# Reading the interface between a minibinder and a Kocuria cupin

The target was a cupin from Kocuria, or possibly one domain of it: MRHLNEIALQHLNEARHNGHGRSSERLLHQRVLRQTLVALKEGTVLAEHNAPYAGSLQILHGRIRVTSGEDLVLEAGQLHVLPVERHSVEALEDAVLLLTAVTGIEDAAE

The starting binder was a helical miniprotein of 90 residues: GISEAELNKAIEKYFTKEEQDLIYFIYLGIQILGKDKDVKEFKRIVADPKNAIKGFSSLKEKLKKRYGERFSDSYKLFDKLIKLLKKRLQ

This is the structural model for those sequences.
């Protein structure tokens, strides 16, 4: 049994001390469902990645800015749909987020 | 396979700062969009830096063949990373 808050703290400590301000771990993968924890030191930017078929973003700690035309600030306790448009994420303070993704649905239909 | 802590140490030990940034962005994409076997292969490539050019080139081609457009943004990052590695290691 893994405790999400302990994992988040561990990755946030790693992000604070490494040279690139980021630490991430895929916490689960069940068929089409994935969840990945991402810790970011203040000021770290995640470049845009290909969007999954469907997804969500939960903020576990801190605050982030999501930019996809307009800015959206999300903070701990908030849940938002993962934008399908090209977007970037910036940590406005030390932050931890949980990305949920559904992808590979064509494989699962088989 | 190696732990996340061991992976982070290997990335920092074996690669330049610019290479590290590309490696981490590629890894995040694999974590979000890929399968467990893709994560394992990525870790093995990082842990064997003398073969990194061949390893990342092979992984890029496998991702393209298997997943197509799913990783299209990552392929540009692979190309940049491989170019940097060739310039430094060859």
């Amino acid at each position: 049994m893994r405790h999400l808050n302990e994992i988040a703290l561990q990755h946030l400590n790693e992000a604070r001390h490494n040279g690139h301000g980021r630490s991430s771990e895929r916490l689960l993968h069940q068929r089409v469902l994935r969840q990945t924890l991402v810790a970011l030191k203040e000021g770290t930017v995640l470049a845009e990645h290909n969007a999954p078929y469907a997804g969500s973003l939960q903020i576990l700690h801190g605050r982030i800015r999501v930019t996809s035309g307009e800015d959206l600030v999300l903070e701990a306790g908030q849940l938002h749909v993962l934008p399908v448009e090209r977007h970037s994420v910036e940590a406005l303070e030390d932050a931890v987020l949980l990305l949920t993704a559904v992808t590979g649905i064509e494989d699962a239909a088989e | 396979g190696i732990s996340e802590a061991e992976l982070n140490k290997a990335i920092e030990k074996y690669f330049t700062k610019e290479e590290q940034d590309l490696i981490y962005f590629i890894y995040l994409g694999i974590q979000i969009l890929g399968k467990d076997k893709d994560v394992k292969e990525f870790k093995r490539i990082v842990a064997d830096p003398k073969n990194a050019i061949k390893g990342f080139s092979s992984l890029k081609e496998k991702l393209k063949k298997r997943y197509g457009e799913r990783f299209s943004d990552s392929y540009k990052l692979f190309d940049k990373l491989i170019k940097l590695l060739k310039k430094r290691l060859q």

The site spanned several target strands, which carried charged side chains (Arg22, Glu25, Arg26, Arg34) and hydrophobic ones (Leu46, Leu99). It also took in His11 and Glu14 on a helix, and loops around His20, Asn50 and Thr103.

All structures and outcomes here were in silico predictions from a model of the interface, and none was measured. Each design was made from the best one so far, the incumbent, and compared with it. The starting binder could not be placed on the target with confidence.

## Binder helix 5

Applied to the starting binder, p.Arg70Ala was predicted to be neutral for binding. The swap cut a long, positive side chain on helix 5 back to a methyl group. Neither version had a reliable pose, so there were no contacts to interpret, and the start remained the incumbent.

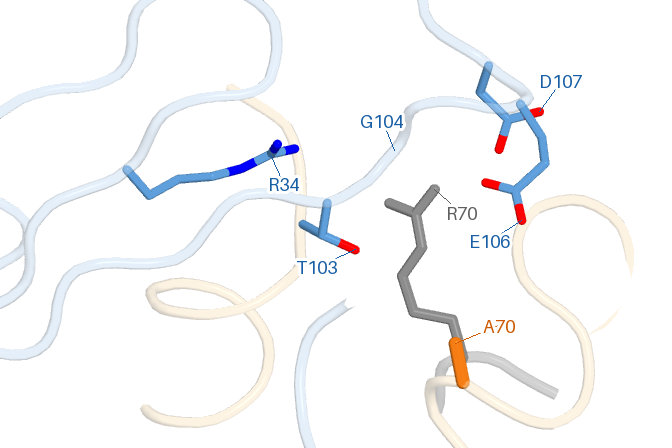
The p.Arg70Ala swap, with the old side chain in gray, the new one in orange, and target residues including Arg34, Thr103 and Glu106 in blue. Here and below, any dashes link polar atoms that lie close in one sampled model; the discussion ignores those that don't recur across predictions.

The computed outcome for p.Asp73Ser, relative to the incumbent, was a loss. A small hydroxyl side chain replaced a carboxylate on the same helix. With the placement still uncertain, contacts could not explain the result, and Asp73 stayed.

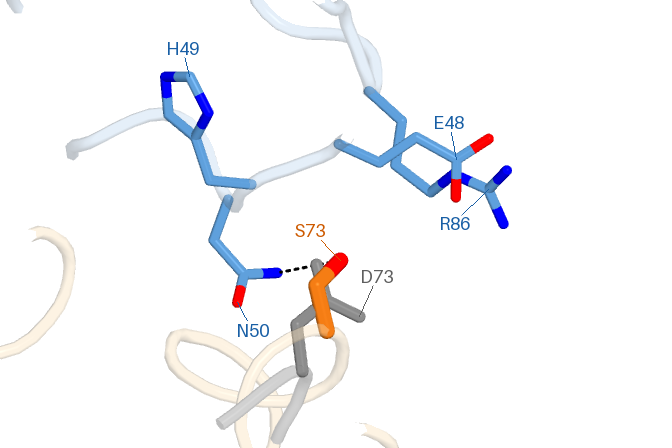
The p.Asp73Ser swap beside target Glu48, His49, Asn50 and Arg86.

## Binder helices 2 and 3 at the target strands

With p.Tyr24Ser, the binder was predicted to outperform the incumbent. A defined pose appeared, in which binder Ser24 on helix 2 hydrogen-bonded to target His20 and Arg22. The tyrosine ring had probably been too bulky here, whereas serine offered a hydroxyl close to the helix backbone. The swap was carried forward.

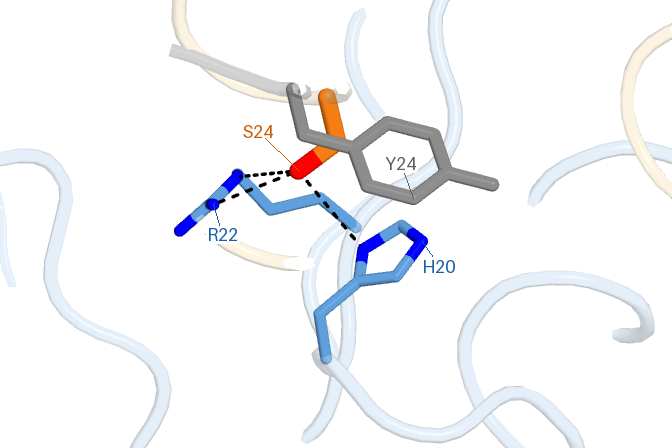
The p.Tyr24Ser swap beside target His20 and Arg22.

Modelling p.Gly29Thr/p.Ile32Gln suggested poorer binding. On binder helix 2, Gly29 had grazed target His49, while Thr29 made no stable contact. Binder Ile32 had rested on target Leu99 and formed a backbone hydrogen bond to Thr103. Gln32 still met Leu99 but bonded to target Arg34 and Thr36 instead, and binder Arg70 came away from target Thr103. A polar amide may have suited the leucine less well, or threonine may have crowded the helix, but the two effects were not separated. Neither swap was kept.

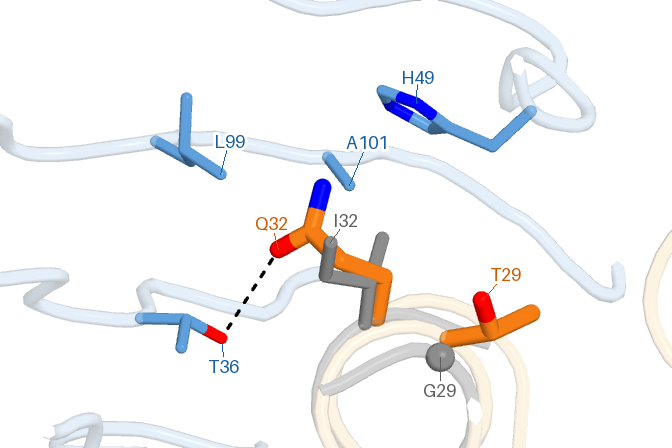
The p.Gly29Thr/p.Ile32Gln swaps with target Thr36, His49, Leu99 and Ala101.

The swap p.Val39Ile was predicted to benefit binding. Valine on binder helix 3 had only just reached target Arg26, and isoleucine, one carbon larger, packed against it. Arginine has a hydrocarbon stem, which plausibly made it a good partner for a nonpolar side chain. Binder Lys17 also gained contact with target Gly19. The gain came although binder Gln31 lost a backbone hydrogen bond to Arg26, and binder Ile32 and Arg70 lost their contacts with target Thr103. This design became the incumbent.

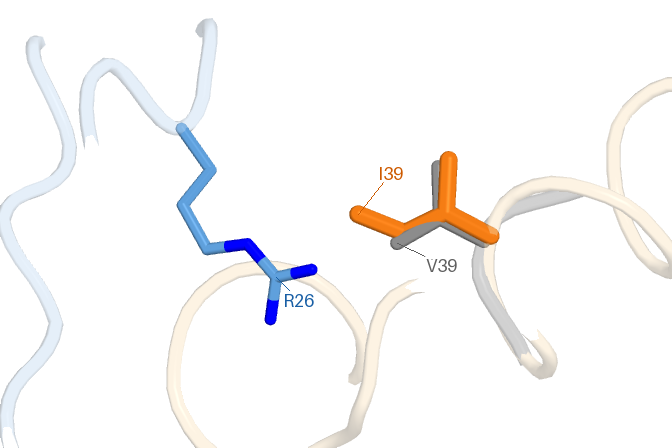
The p.Val39Ile swap next to target Arg26.

## Binder helix 1, helix 2 and the loop beyond

Against the new incumbent, the predicted outcome for p.Asn8Arg was a large loss. Asn8 on binder helix 1 had lain against target Glu14, and with arginine the binder had no dependable pose. A positive charge might have seemed a natural match for glutamate, but the long side chain probably did not fit. Asn8 stayed.

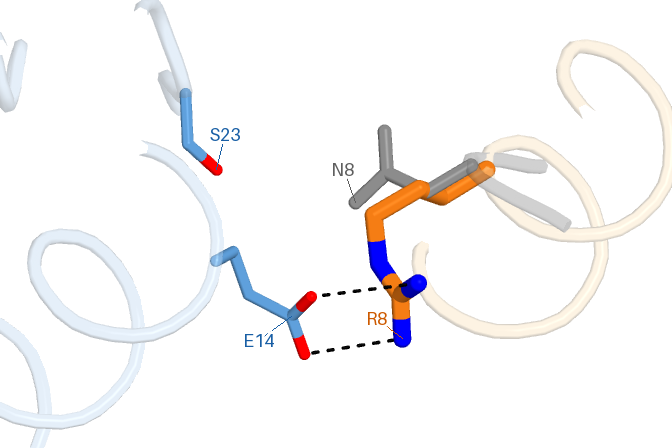
The p.Asn8Arg swap with target Glu14 and Ser23.

Carrying p.Gly34Pro, the binder fell far short of the incumbent in the prediction. The backbone of Gly34, in the loop after helix 2, had hydrogen-bonded to target Arg26 and Arg34, and the variant could no longer be placed reliably. Proline lacks an amide hydrogen and restricts backbone angles, so it probably disrupted the loop shape behind those bonds. Glycine was retained.

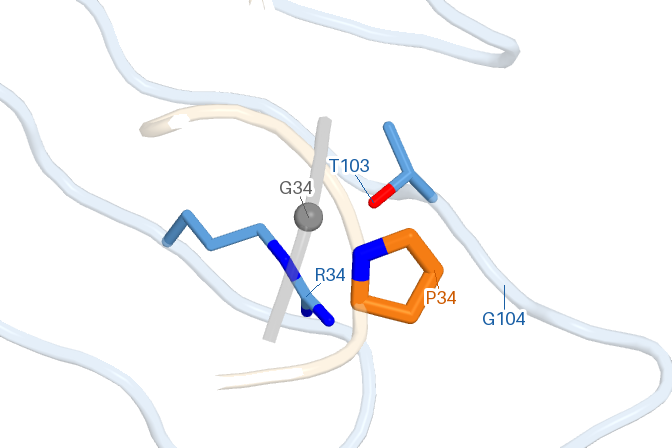
The p.Gly34Pro swap with target Arg34, Thr103 and Gly104.

Modelling p.Phe25Val/p.Phe71Asp pointed to much poorer binding. Binder Phe25 on helix 2 had covered target Leu46, Ala47 and His49, whereas valine merely brushed Arg22. Binder position 71 on helix 5 skimmed target Asn50 both before and after. Binder Arg70 gained a backbone hydrogen bond to Asn50, but binder Glu4, Lys17 and Asp21 lost contacts with target Glu25, Gly19 and Arg22, respectively. Lost aromatic packing at position 25 seemed the likelier cause, though a charge at 71 could also have unsettled the binder's fold. Both swaps were dropped.

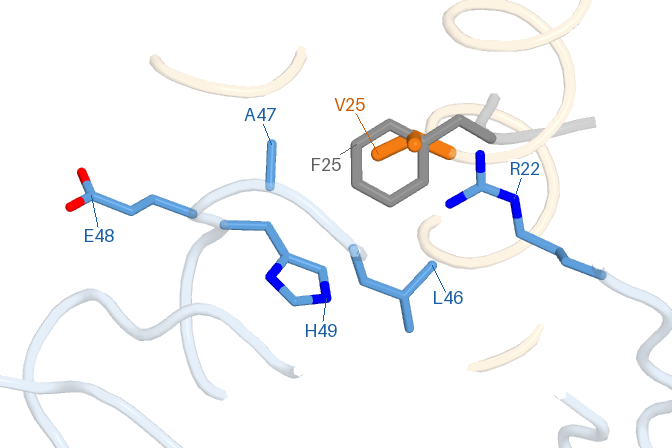
The p.Phe25Val swap with target Arg22, Leu46, Ala47 and His49.

Applied to the incumbent, p.Asn8Lys was predicted to be highly detrimental to binding. The packing of binder Asn8 against target Glu14 again gave way to an uncertain pose, and the swap was not kept. Arginine and lysine had fared alike, suggesting that length, positive charge or both were unwelcome here.

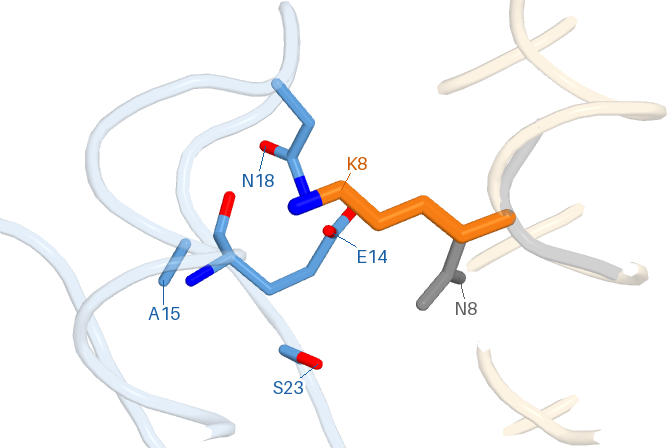
The p.Asn8Lys variant laid onto the earlier design's pose, with target Glu14, Ala15, Asn18 and Ser23.

The computed outcome for p.Leu33Ile was a loss. At the end of binder helix 2, leucine had leaned on target Pro52. Isoleucine met target Asn50 and Thr103 instead and made a backbone hydrogen bond to Arg34, while binder Gln31 gained one to target Thr36. However, binder Glu12 and Lys17 left target Asn18 and Gly19, and binder Ser72 lost its backbone bond to Asn50. Branching nearer the backbone may have shifted how the whole binder sat. Leu33 stayed.

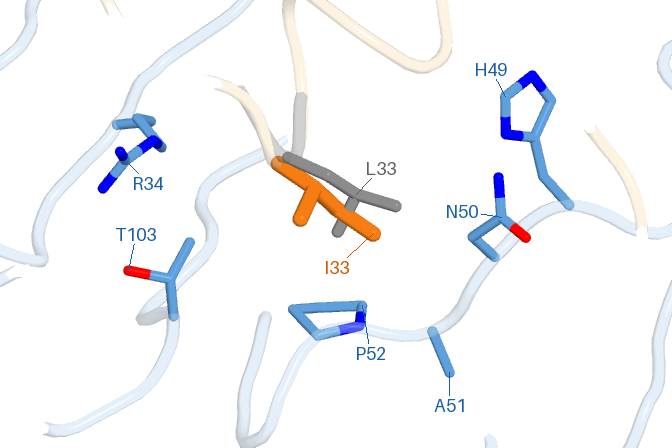
The p.Leu33Ile swap with target Arg34, Asn50, Pro52 and Thr103.

## Polar contacts around the site

With p.Glu4Leu, the binder was predicted to underperform the incumbent by a wide margin. Glu4 on binder helix 1 had packed against target Glu25, and leucine left the pose unresolved. That contact between two acids did not readily explain so large a loss, although the polar surroundings may have disfavored leucine. Glu4 was retained.

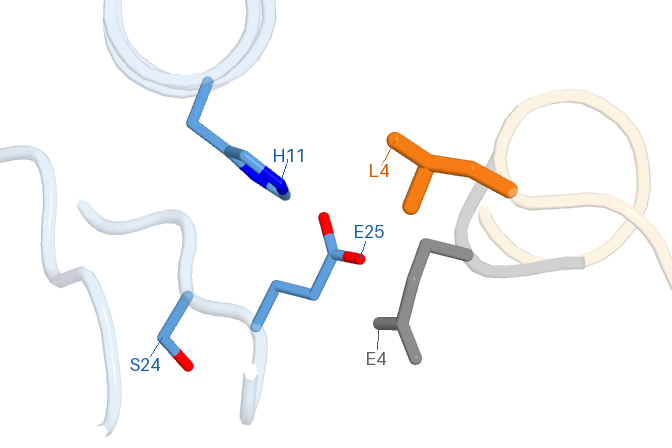
The p.Glu4Leu swap with target His11, Ser24 and Glu25.

Modelling p.Ser74Ala suggested essentially unchanged binding. Serine on binder helix 5 had hydrogen-bonded to target His49, while alanine only grazed Asn50, and binder Glu12 lost contact with target Asn18. The hydrogen bond apparently added little, as is common when water can take a partner's place. The incumbent stood.

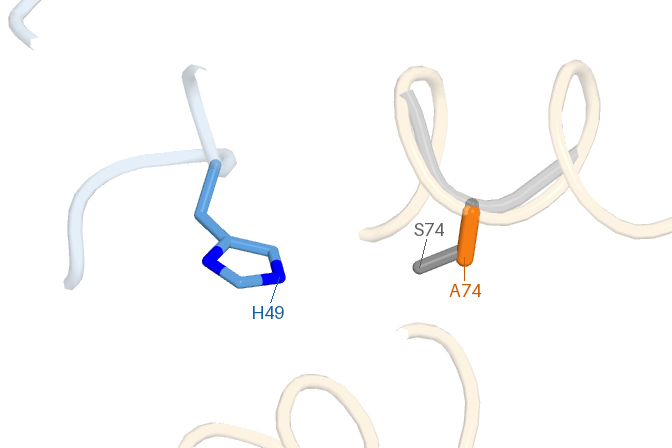
The p.Ser74Ala swap beside target His49.

The swap p.Asp36Met was predicted to harm binding severely. Asp36 on binder helix 3 had formed a salt bridge with target Arg26, and with uncharged methionine no trustworthy pose remained. The charge pair probably helped anchor this helix, and aspartate stayed.

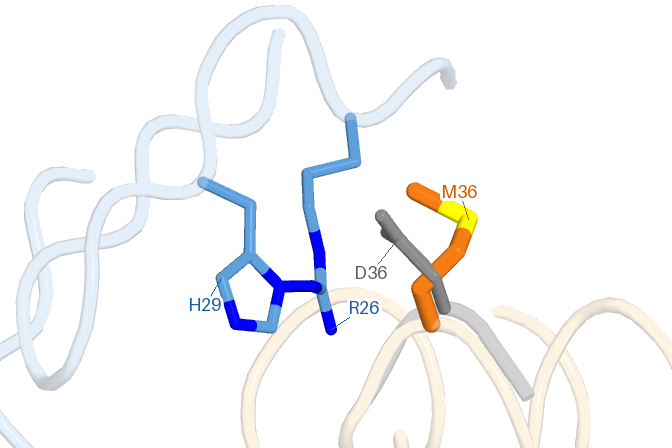
The p.Asp36Met swap with target Arg26 and His29.

## The target loops at Asn18 and Asn50

Relative to the incumbent, the predicted outcome for p.Glu12Asp/p.Phe71Met was a large gain. Like glutamate, Asp12 on binder helix 1 packed against target Asn18 and sat near the like charge of Glu14, but it added a hydrogen bond to the backbone of target Gly19. Binder Met71 touched target Asn50 as lightly as phenylalanine had.

Elsewhere, binder Glu4 reached target His11, binder Asn8 bonded to target Ser23, and binder Gln20 met target His20. Binder Asp21, Phe25 and Asp73 each gave up a contact, with target Arg22, His49 and Asn50, respectively. The shorter acid may have let helix 1 settle closer, but neither swap was tested alone. Both were carried forward.

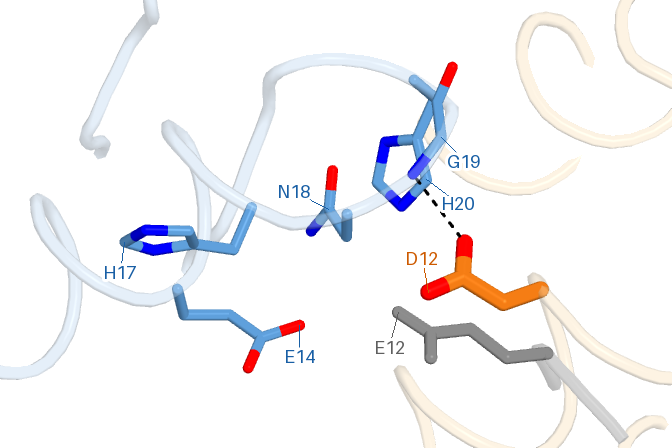
The p.Glu12Asp swap with target Glu14, Asn18, Gly19 and His20.

With p.Asp12Glu/p.Ala47Ser, the binder was predicted to underperform this new incumbent. Restoring glutamate removed the bond to target Gly19, and binder position 47 on helix 3 had no lasting target contact in either form. Binder Asn8, Gln20 and Ile32 lost contacts with target Ser23, His20 and His49, while binder Asp21 and Asp73 regained hydrogen bonds to target Arg22 and Asn50. Since Met71 was still present, this supported a role for Asp12, although Ser47 could have contributed to the loss. Neither swap was kept.

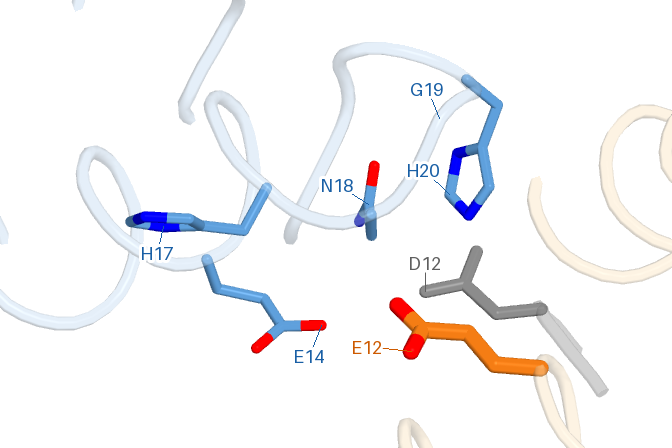
The p.Asp12Glu swap with target Glu14, Asn18, Gly19 and His20.

Modelling p.Ser74Gln suggested little change in binding. In this incumbent, binder Ser74 only brushed target Asn50, and glutamine made similarly faint contact with His49 and Asn50. Together with the alanine result, this implied a tolerant position. Serine stayed.

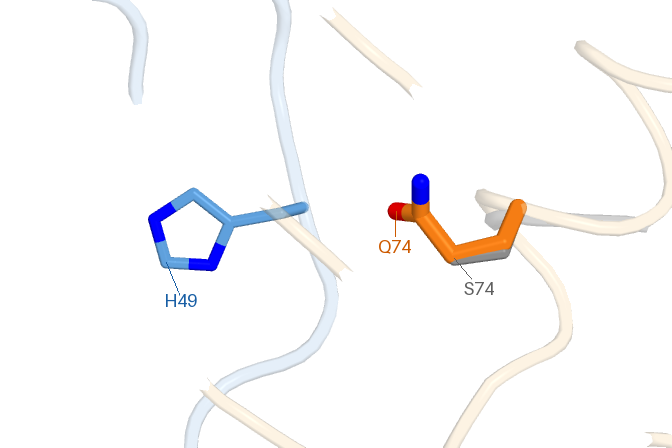
The p.Ser74Gln swap beside target His49.

## The whole interface

The best design carried p.Glu12Asp/p.Tyr24Ser/p.Val39Ile/p.Phe71Met. It had a confidently modelled interface and was predicted to bind far better than the start.

Its sequence was: GISEAELNKAIDKYFTKEEQDLISFIYLGIQILGKDKDIKEFKRIVADPKNAIKGFSSLKEKLKKRYGERMSDSYKLFDKLIKLLKKRLQ

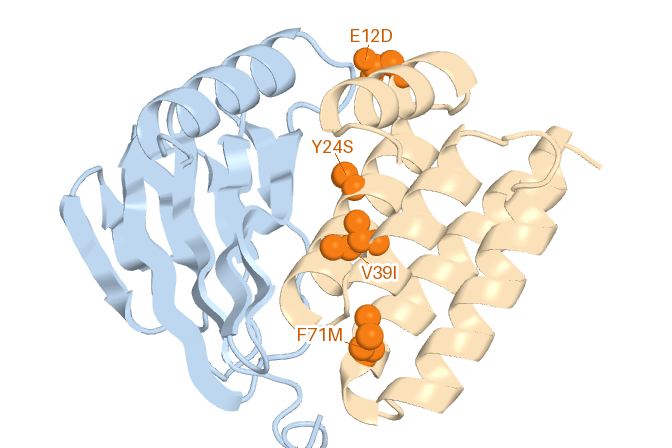
The final complex, with the target in pale blue, the binder in pale orange and side chains that differ from the start as orange spheres.

Along binder helix 2, the predictions favored a small polar residue at 24 facing target Arg22, followed by a hydrophobic face. In the best design, binder Phe25 and Leu28 covered target Leu46, binder Ile32 met target His49 and Leu99, and binder Leu33 lay against target Pro52. Around target Arg26, they favored binder glycine at 34 for backbone hydrogen bonds, an acid at 36 for the salt bridge, and isoleucine over valine at 39 for packing.

On binder helix 1, the preferred set was polar: Glu4, a compact Asn8, and the short acid Asp12, which arrived together with Met71. On helix 5, binder Ser72 and Asp73 bonded to target Asn50, and Asp73 also paired with target Arg86, whereas binder position 74 accepted either replacement tried.

The predictions argued against a bulky ring at binder position 24, long cations at 8, proline at 34, isoleucine at 33, and hydrophobic replacements for the acids at 4 and 36. Shrinking Phe25 and making Ile32 polar also looked unfavorable, though each was seen only alongside another swap.